Mutational analysis of a nanobody against a DUF2922 protein

An isoleucine projecting from a helix marks the site studied here on the target, a DUF2922 domain-containing protein from Bacillaceae. The binder is a nanobody (VHH). Its structures and all effects on binding are a prediction model's estimates, plausible but never measured.

Target sequence: MENVLELYFLTEEGKTAKLSIDNPKMPVDQEAVRQAMDIIIESKVFLTKSGFYVSKEEAQLVETAKTEYSFM

Starting nanobody: EVQLVESGGGLVQPGRSLTLSCAASGFTVSTAAMGWYRQAPGKQRELVALIFKGLTIYADSVKGRFTISRDNAKNSIYLQMNSLRPEDTALYYCAKLAYPGSDDPESKYNYWGQGTQVTVSS

Predicted complex (target, then binder):
């Protein structure tokens, strides 16, 4: 199983921006994610074409399971 | 008193590796938001990597090449830099990042080290 934690932010110009974390430490600590997103916004660490991140929209844990079917 | 001391910078050829170290004092790195920033001449300081609790976050330009890590026993963070490019040339800063929701008075401000120079050149 592969996991990606996707963080979604609203930018200054009102666009949605995504920041992805591959293979996050499991289980995901929801409070730590919330705090990390607040830190990212406050520190103004990412500048996009539509401005800095200004608010949190959501976070999603995307889990991918693969089943292989062999036709030998 | 919050102190951050970077080391490990130097002159290296493209494609080589370096490990930067940041020794912290006056706070515990395991509970802090810590990061590596860099600033090239004539450019703004930019985030390279951030570590907070179980989360690690990287700038797109370094994903897959750089790894941030933490050693709680040594109260230190590291930046492993692989496959270095001339574009990675910069002064690299260790930082303790402000966290607005913290009750810790030391979390009201960003703190920066003095920086360690990394130069990638033939």

Residues are numbered sequentially along each chain, not by an antibody scheme. In the starting complex, target I39 lies against binder A33 in CDR1, F52 in CDR2, and L97 and Y99 in CDR3. Every mutation is in the binder, and each mutant is built on and compared with the parent, the best design so far.

The first mutant changes L to N at position 55 and I to V at position 57, both in CDR2. L55 rests on target A32 and V33, and I57 on target L19, I21, I40 and F46. The mutant underperforms in silico and is dropped. No reliable binding geometry emerges, perhaps because both mutations remove nonpolar surface facing hydrophobic residues.

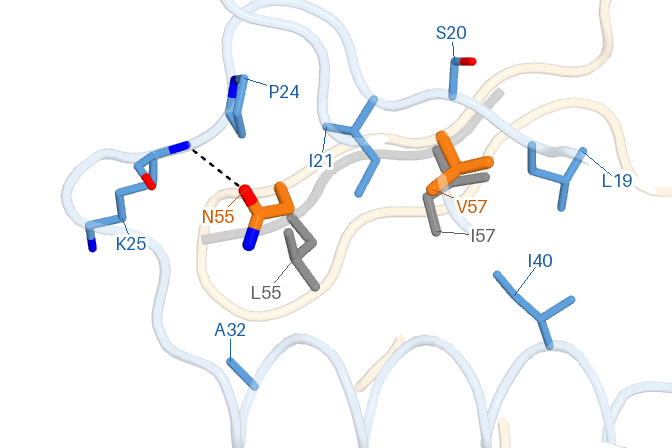
L to N at position 55 and I to V at position 57 (old side chains gray, new orange), with target L19, I21, A32 and I40 in blue. Throughout, dashed lines are the polar contacts of just the one model drawn; the text goes by what most predictions agree on, which may be fewer bonds.

The next changes I to T at position 57, in that hydrophobic patch, and Y to W at position 58, where the CDR2 tyrosine grazes target F46. The pair is expected to hurt binding. The modelled complex is too uncertain to read, but a polar threonine may suit the patch poorly.

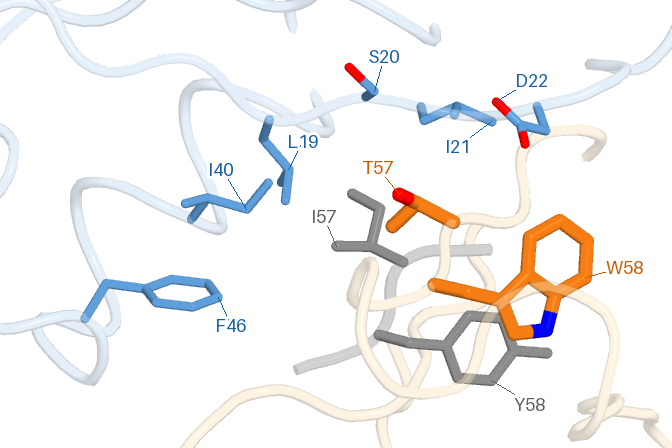
I to T at position 57 and Y to W at position 58, with target L19, I21, I40 and F46.

L to I at position 55, against target A32 and V33, is combined with T to R at position 56, which only brushes target I21. Predicted binding is essentially unchanged, and the parent stays. I55 keeps the leucine's partners and adds target A36, while R56 remains peripheral, suggesting that a similar aliphatic residue can serve at 55.

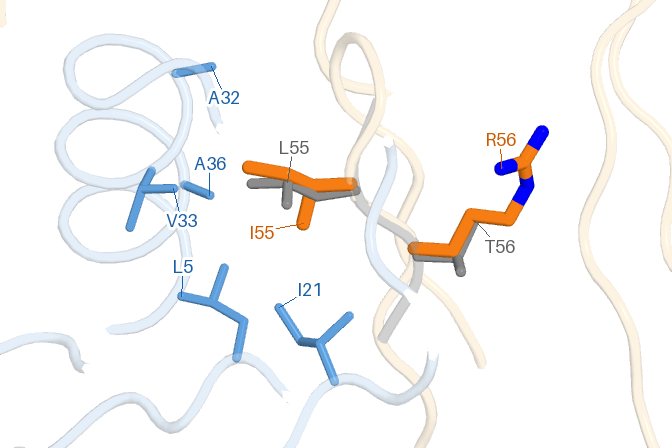
L to I at position 55 and T to R at position 56, with target I21, A32, V33 and A36.

Another CDR2 mutant carries L to M at position 50 and K to I at position 53. L50 hardly reaches target I39, whereas K53 lies on target A32 and hydrogen-bonds to Q35. In silico, this mutant underperforms the parent. Its placement is uncertain, although the inability of an isoleucine side chain to hydrogen-bond may contribute.

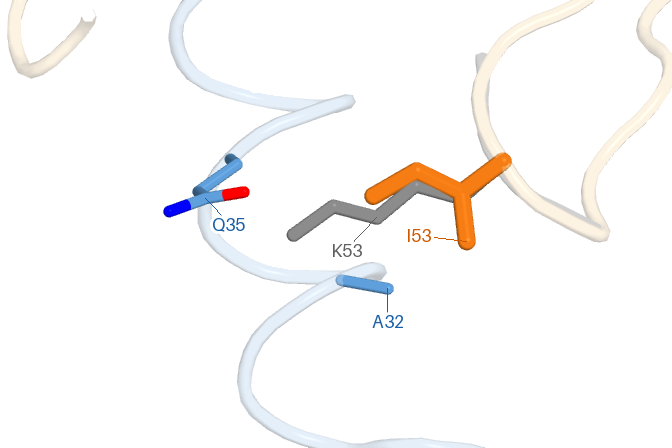
K to I at position 53, with target A32 and Q35.

Y to R at position 58, at the edge of target F46, comes with Y to H at position 99, where tyrosine contacts target Q35 and I39. The computed result is a tie, and neither is kept. R58 skims target D22, and H99 retains only I39. Neither tyrosine appears essential.

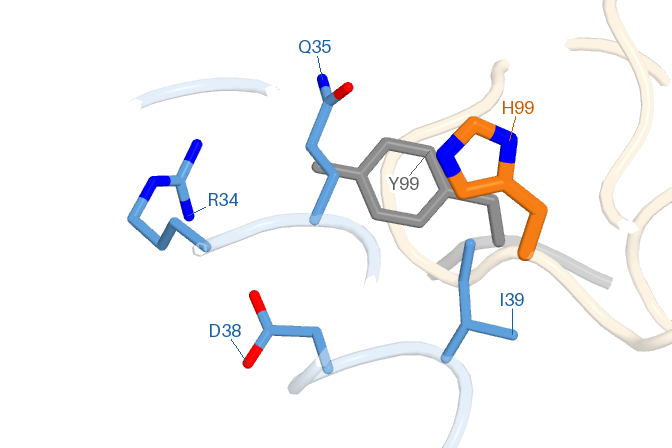
Y to H at position 99, with target Q35, D38 and I39.

The following mutant changes G to D at position 54 in CDR2 and L to W at position 97 in CDR3. The glycine scarcely meets target K25, and the leucine sits on target I39. This mutant outperforms in silico and becomes the parent. D54 forms a salt bridge with target K25, and W97 lies on target S43 and V45, while binder Y37 loses its contact with V45. Charge pairing, the broad indole ring or both could account for the gain.

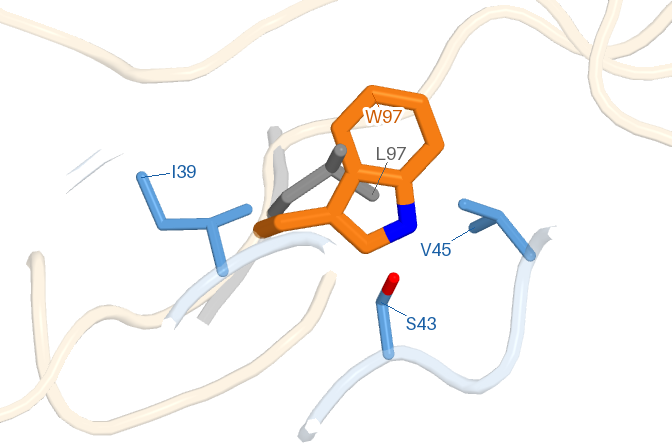
L to W at position 97, with target I39, S43 and V45.

D to E at position 54 lengthens the partner of target K25, and I to M at position 57 replaces a residue that now rests on target I21 alone. These mutations are expected to hurt and are discarded. The salt bridge survives, M57 adds target I40, and binder Y37 regains target V45, so the contacts do not explain the decline.

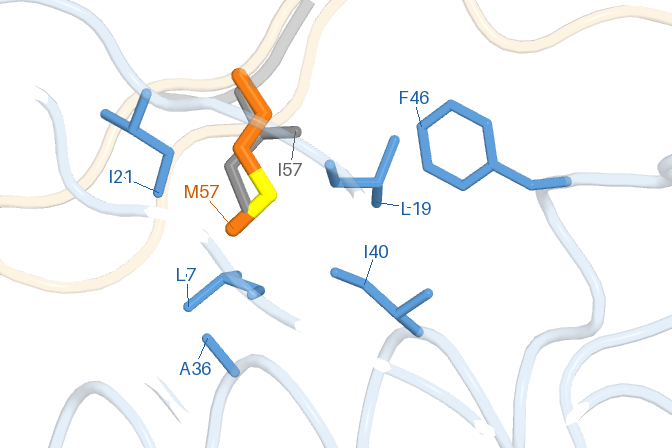
I to M at position 57, with target L19, I21, I40 and F46.

L to S at position 55, beside target A32 and V33, is paired with I to L at position 57, beside target I21. The mutant underperforms by a wide margin in silico. It has no dependable placement, but as with asparagine, a small polar residue at 55 may cover the nonpolar helix surface poorly.

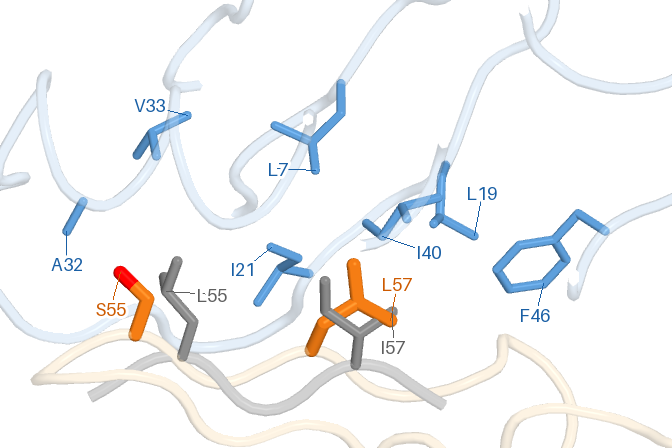
L to S at position 55 and I to L at position 57, with target I21, A32, V33 and I40.

Next come T to E at position 56, on the fringe of target I21, and Y to N at position 99, where the ring leans on target I39. Together they are expected to help, and both are carried forward. E56 stays marginal, while N99 keeps I39 and hydrogen-bonds to target Q35. Binder K53 loses its own bond to Q35, and binder P100 gains I39. A smaller residue at 99 may let CDR3 settle against the helix, although an effect of the new charge cannot be excluded.

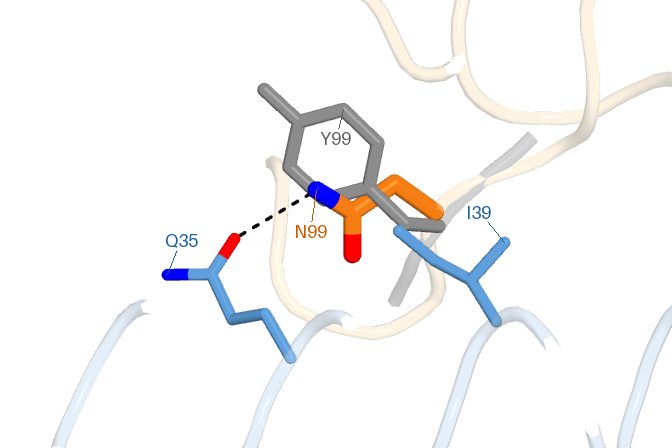
Y to N at position 99, with target Q35 and I39.

F to I at position 52 replaces a ring spanning target A32, Q35, A36 and I39, and P to R at position 100 replaces a CDR3 proline on target I39 and E42. The combination underperforms in silico. R100 forms a salt bridge with target D38, but both positions lose I39, as does binder A33. The new charge pair and fresh contacts from binder L50 to target A36 and I39 apparently do not compensate.

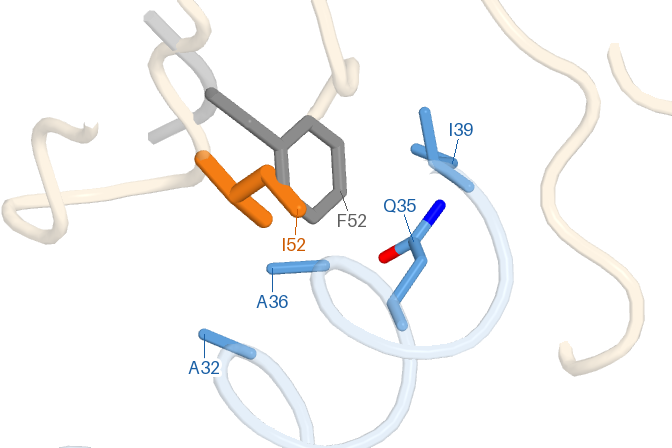
F to I at position 52, with target A32, Q35, A36 and I39.

L to W at position 50 is tested with G to H at position 101 in CDR3. Here L50 only just reaches target I40, and G101 has no consistent partner. The mutant outperforms the parent in silico and replaces it. W50 lies against target A36, I40 and V45, plausibly filling hydrophobic space that leucine leaves open. H101 contacts target Q35 and hydrogen-bonds to D38. Elsewhere, the bond to Q35 passes from binder N99 back to K53, binder N110 gains one to the target S43 backbone, and binder K63 loses one to the target S20 backbone.

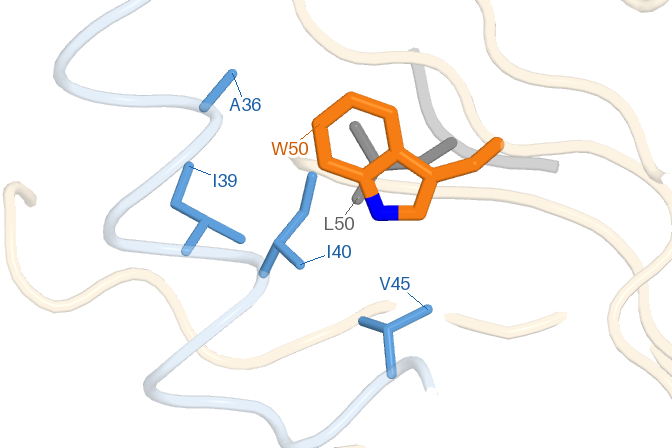
L to W at position 50, with target A36, I39, I40 and V45.

The next mutant has L to W at position 55, now touching target I21, A32 and V33, and H to S at position 101, the partner of target Q35 and D38. It is expected to hurt binding. W55 spreads onto further target residues, including L5, P24 and V28, and hydrogen-bonds to the K25 backbone. S101 trades D38 for a bond to target R34. The bulky ring may shift the binder, since binder L47 and W50 lose target V45 and binder K53 loses its bond to Q35.

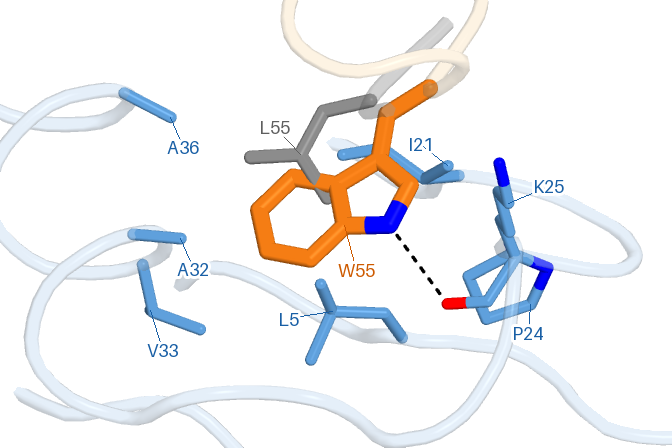
L to W at position 55, with target L5, I21, P24, K25, A32 and V33.

W to Y at position 50 alters the ring on target A36, I40 and V45, and E to Y at position 56 alters a residue that grazes target I21. Computationally, the mutant underperforms. Y50 hydrogen-bonds to the target A36 backbone and touches I39 and I40 but not V45, while Y56 remains at the margin. The smaller ring may cover this hydrophobic surface less well.

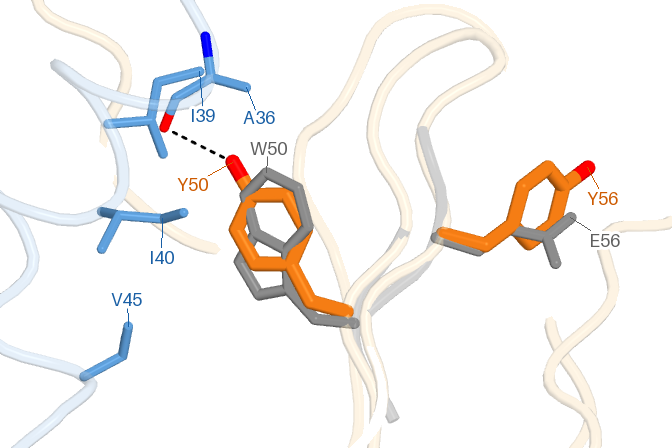
W to Y at position 50 and E to Y at position 56, with target A36, I39, I40 and V45.

W to V at position 50, facing the same patch, accompanies D to T at position 54, where aspartate still touches target K25 but no longer forms a salt bridge. The pair is expected to hurt severely. T54 keeps K25, but V50 makes no lasting contact, and binder L55 and P100 also lose packing. Valine is probably too short to reach the patch.

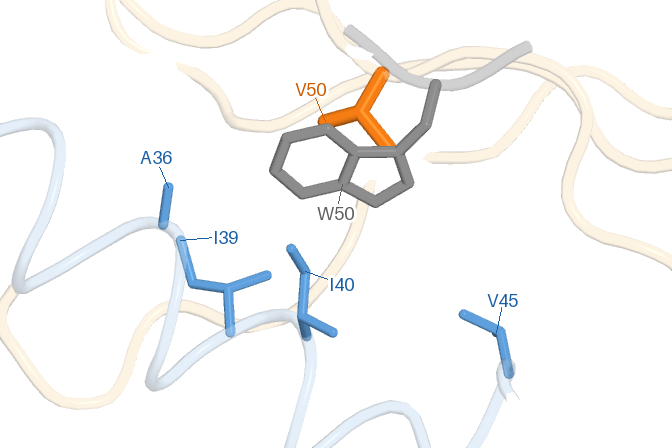
W to V at position 50, with target A36, I39, I40 and V45.

W to L at position 97 and H to G at position 101 restore starting residues, removing the indole on target S43 and V45 and the imidazole on target Q35 and D38. The predicted effect is about neutral, and the parent is retained. L97 reaches the same partners as tryptophan, G101 has none, and binder Y37 and W112 take over target V45 from L47 and W50. Both rings thus seem dispensable here, which points indirectly to W50 as the source of the gain it shares with H101.

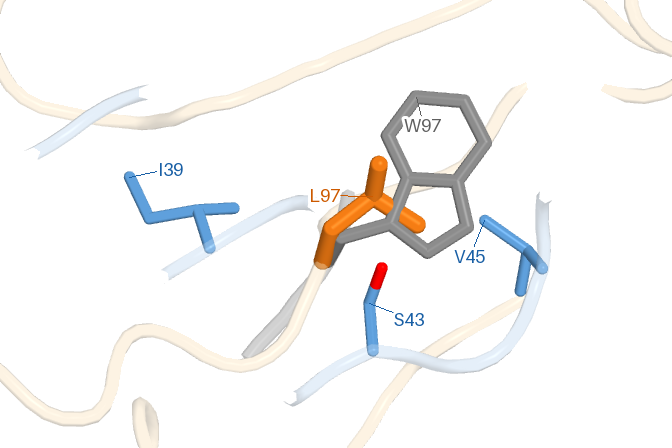
W to L at position 97, with target I39, S43 and V45.

A to W at position 33 enlarges the CDR1 residue against target I39, while H to N at position 101 changes the contact with target Q35 and D38. This mutant greatly underperforms in silico. No trustworthy arrangement is found. Because even glycine is tolerated at 101 in the preceding mutant, crowding by tryptophan at 33 is the likelier cause.

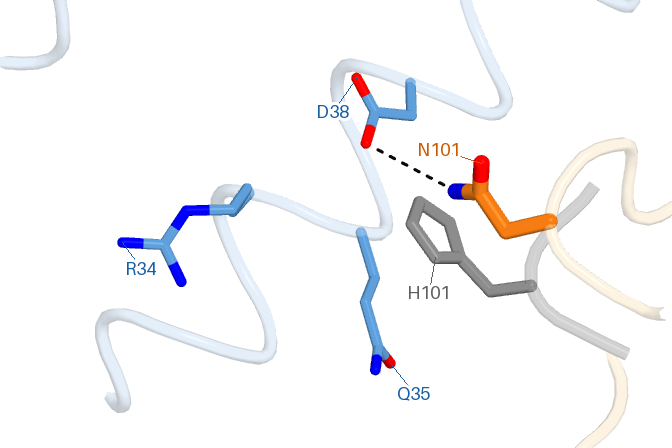
H to N at position 101, with target R34, Q35 and D38.

H to Y at position 101, again at target Q35 and D38, is joined by N to L at position 110, where the CDR3 asparagine hydrogen-bonds to the target S43 backbone. The mutations are expected to hurt. Y101 hydrogen-bonds to target R34 and D38, but L110 makes no stable contact, binder W50 loses target V45, and binder P100 loses target D38 and I39. These losses may outweigh what tyrosine adds.

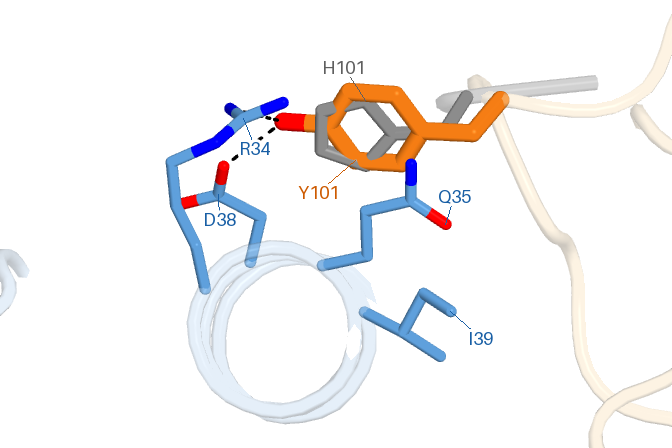
H to Y at position 101, with target R34, Q35, D38 and I39.

The best design is therefore the last parent, which differs from the start by W50, D54, E56, W97, N99 and H101. It far outperforms the starting nanobody in silico, and its interface is predicted with moderate confidence.

Final nanobody: EVQLVESGGGLVQPGRSLTLSCAASGFTVSTAAMGWYRQAPGKQRELVAWIFKDLEIYADSVKGRFTISRDNAKNSIYLQMNSLRPEDTALYYCAKWANPHSDDPESKYNYWGQGTQVTVSS

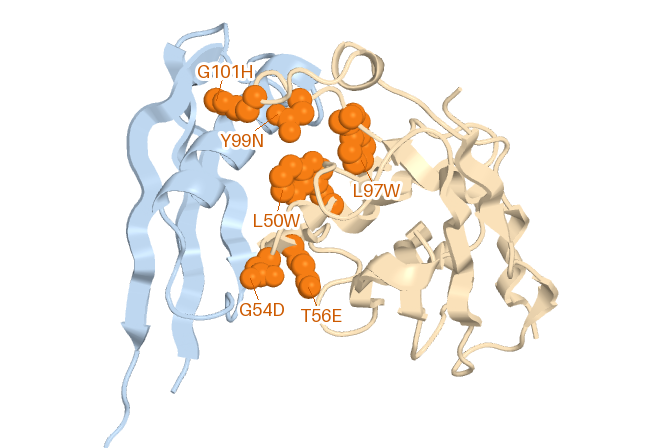
The final complex, with the target pale blue, the binder pale orange and side chains that differ from the start as orange spheres.

For this target, the predictions favor hydrophobic coverage of the helix face from A32 to I40 and of neighbouring I21, V45 and F46. On the binder, that means a large aromatic at 50, preferably tryptophan, a medium aliphatic residue at 55, and isoleucine at 57, with framework L47 alongside. A small residue at 33, phenylalanine at 52, asparagine at 99 and proline at 100 surround target I39. Polar partners border this core: binder K53 for target Q35, D54 for target K25, and N110 for the target S43 backbone. Binder position 56 is peripheral, 97 appears to accept leucine or tryptophan, and histidine at 101 seems optional.

Because the mutations come in pairs, these individual preferences are inferences. The predictions disfavor polar or very bulky residues at 55, smaller residues at 50, bulk at 33, and giving up packing on target I39 for a salt bridge. They also caution against adding contacts at one position when established ones are lost elsewhere.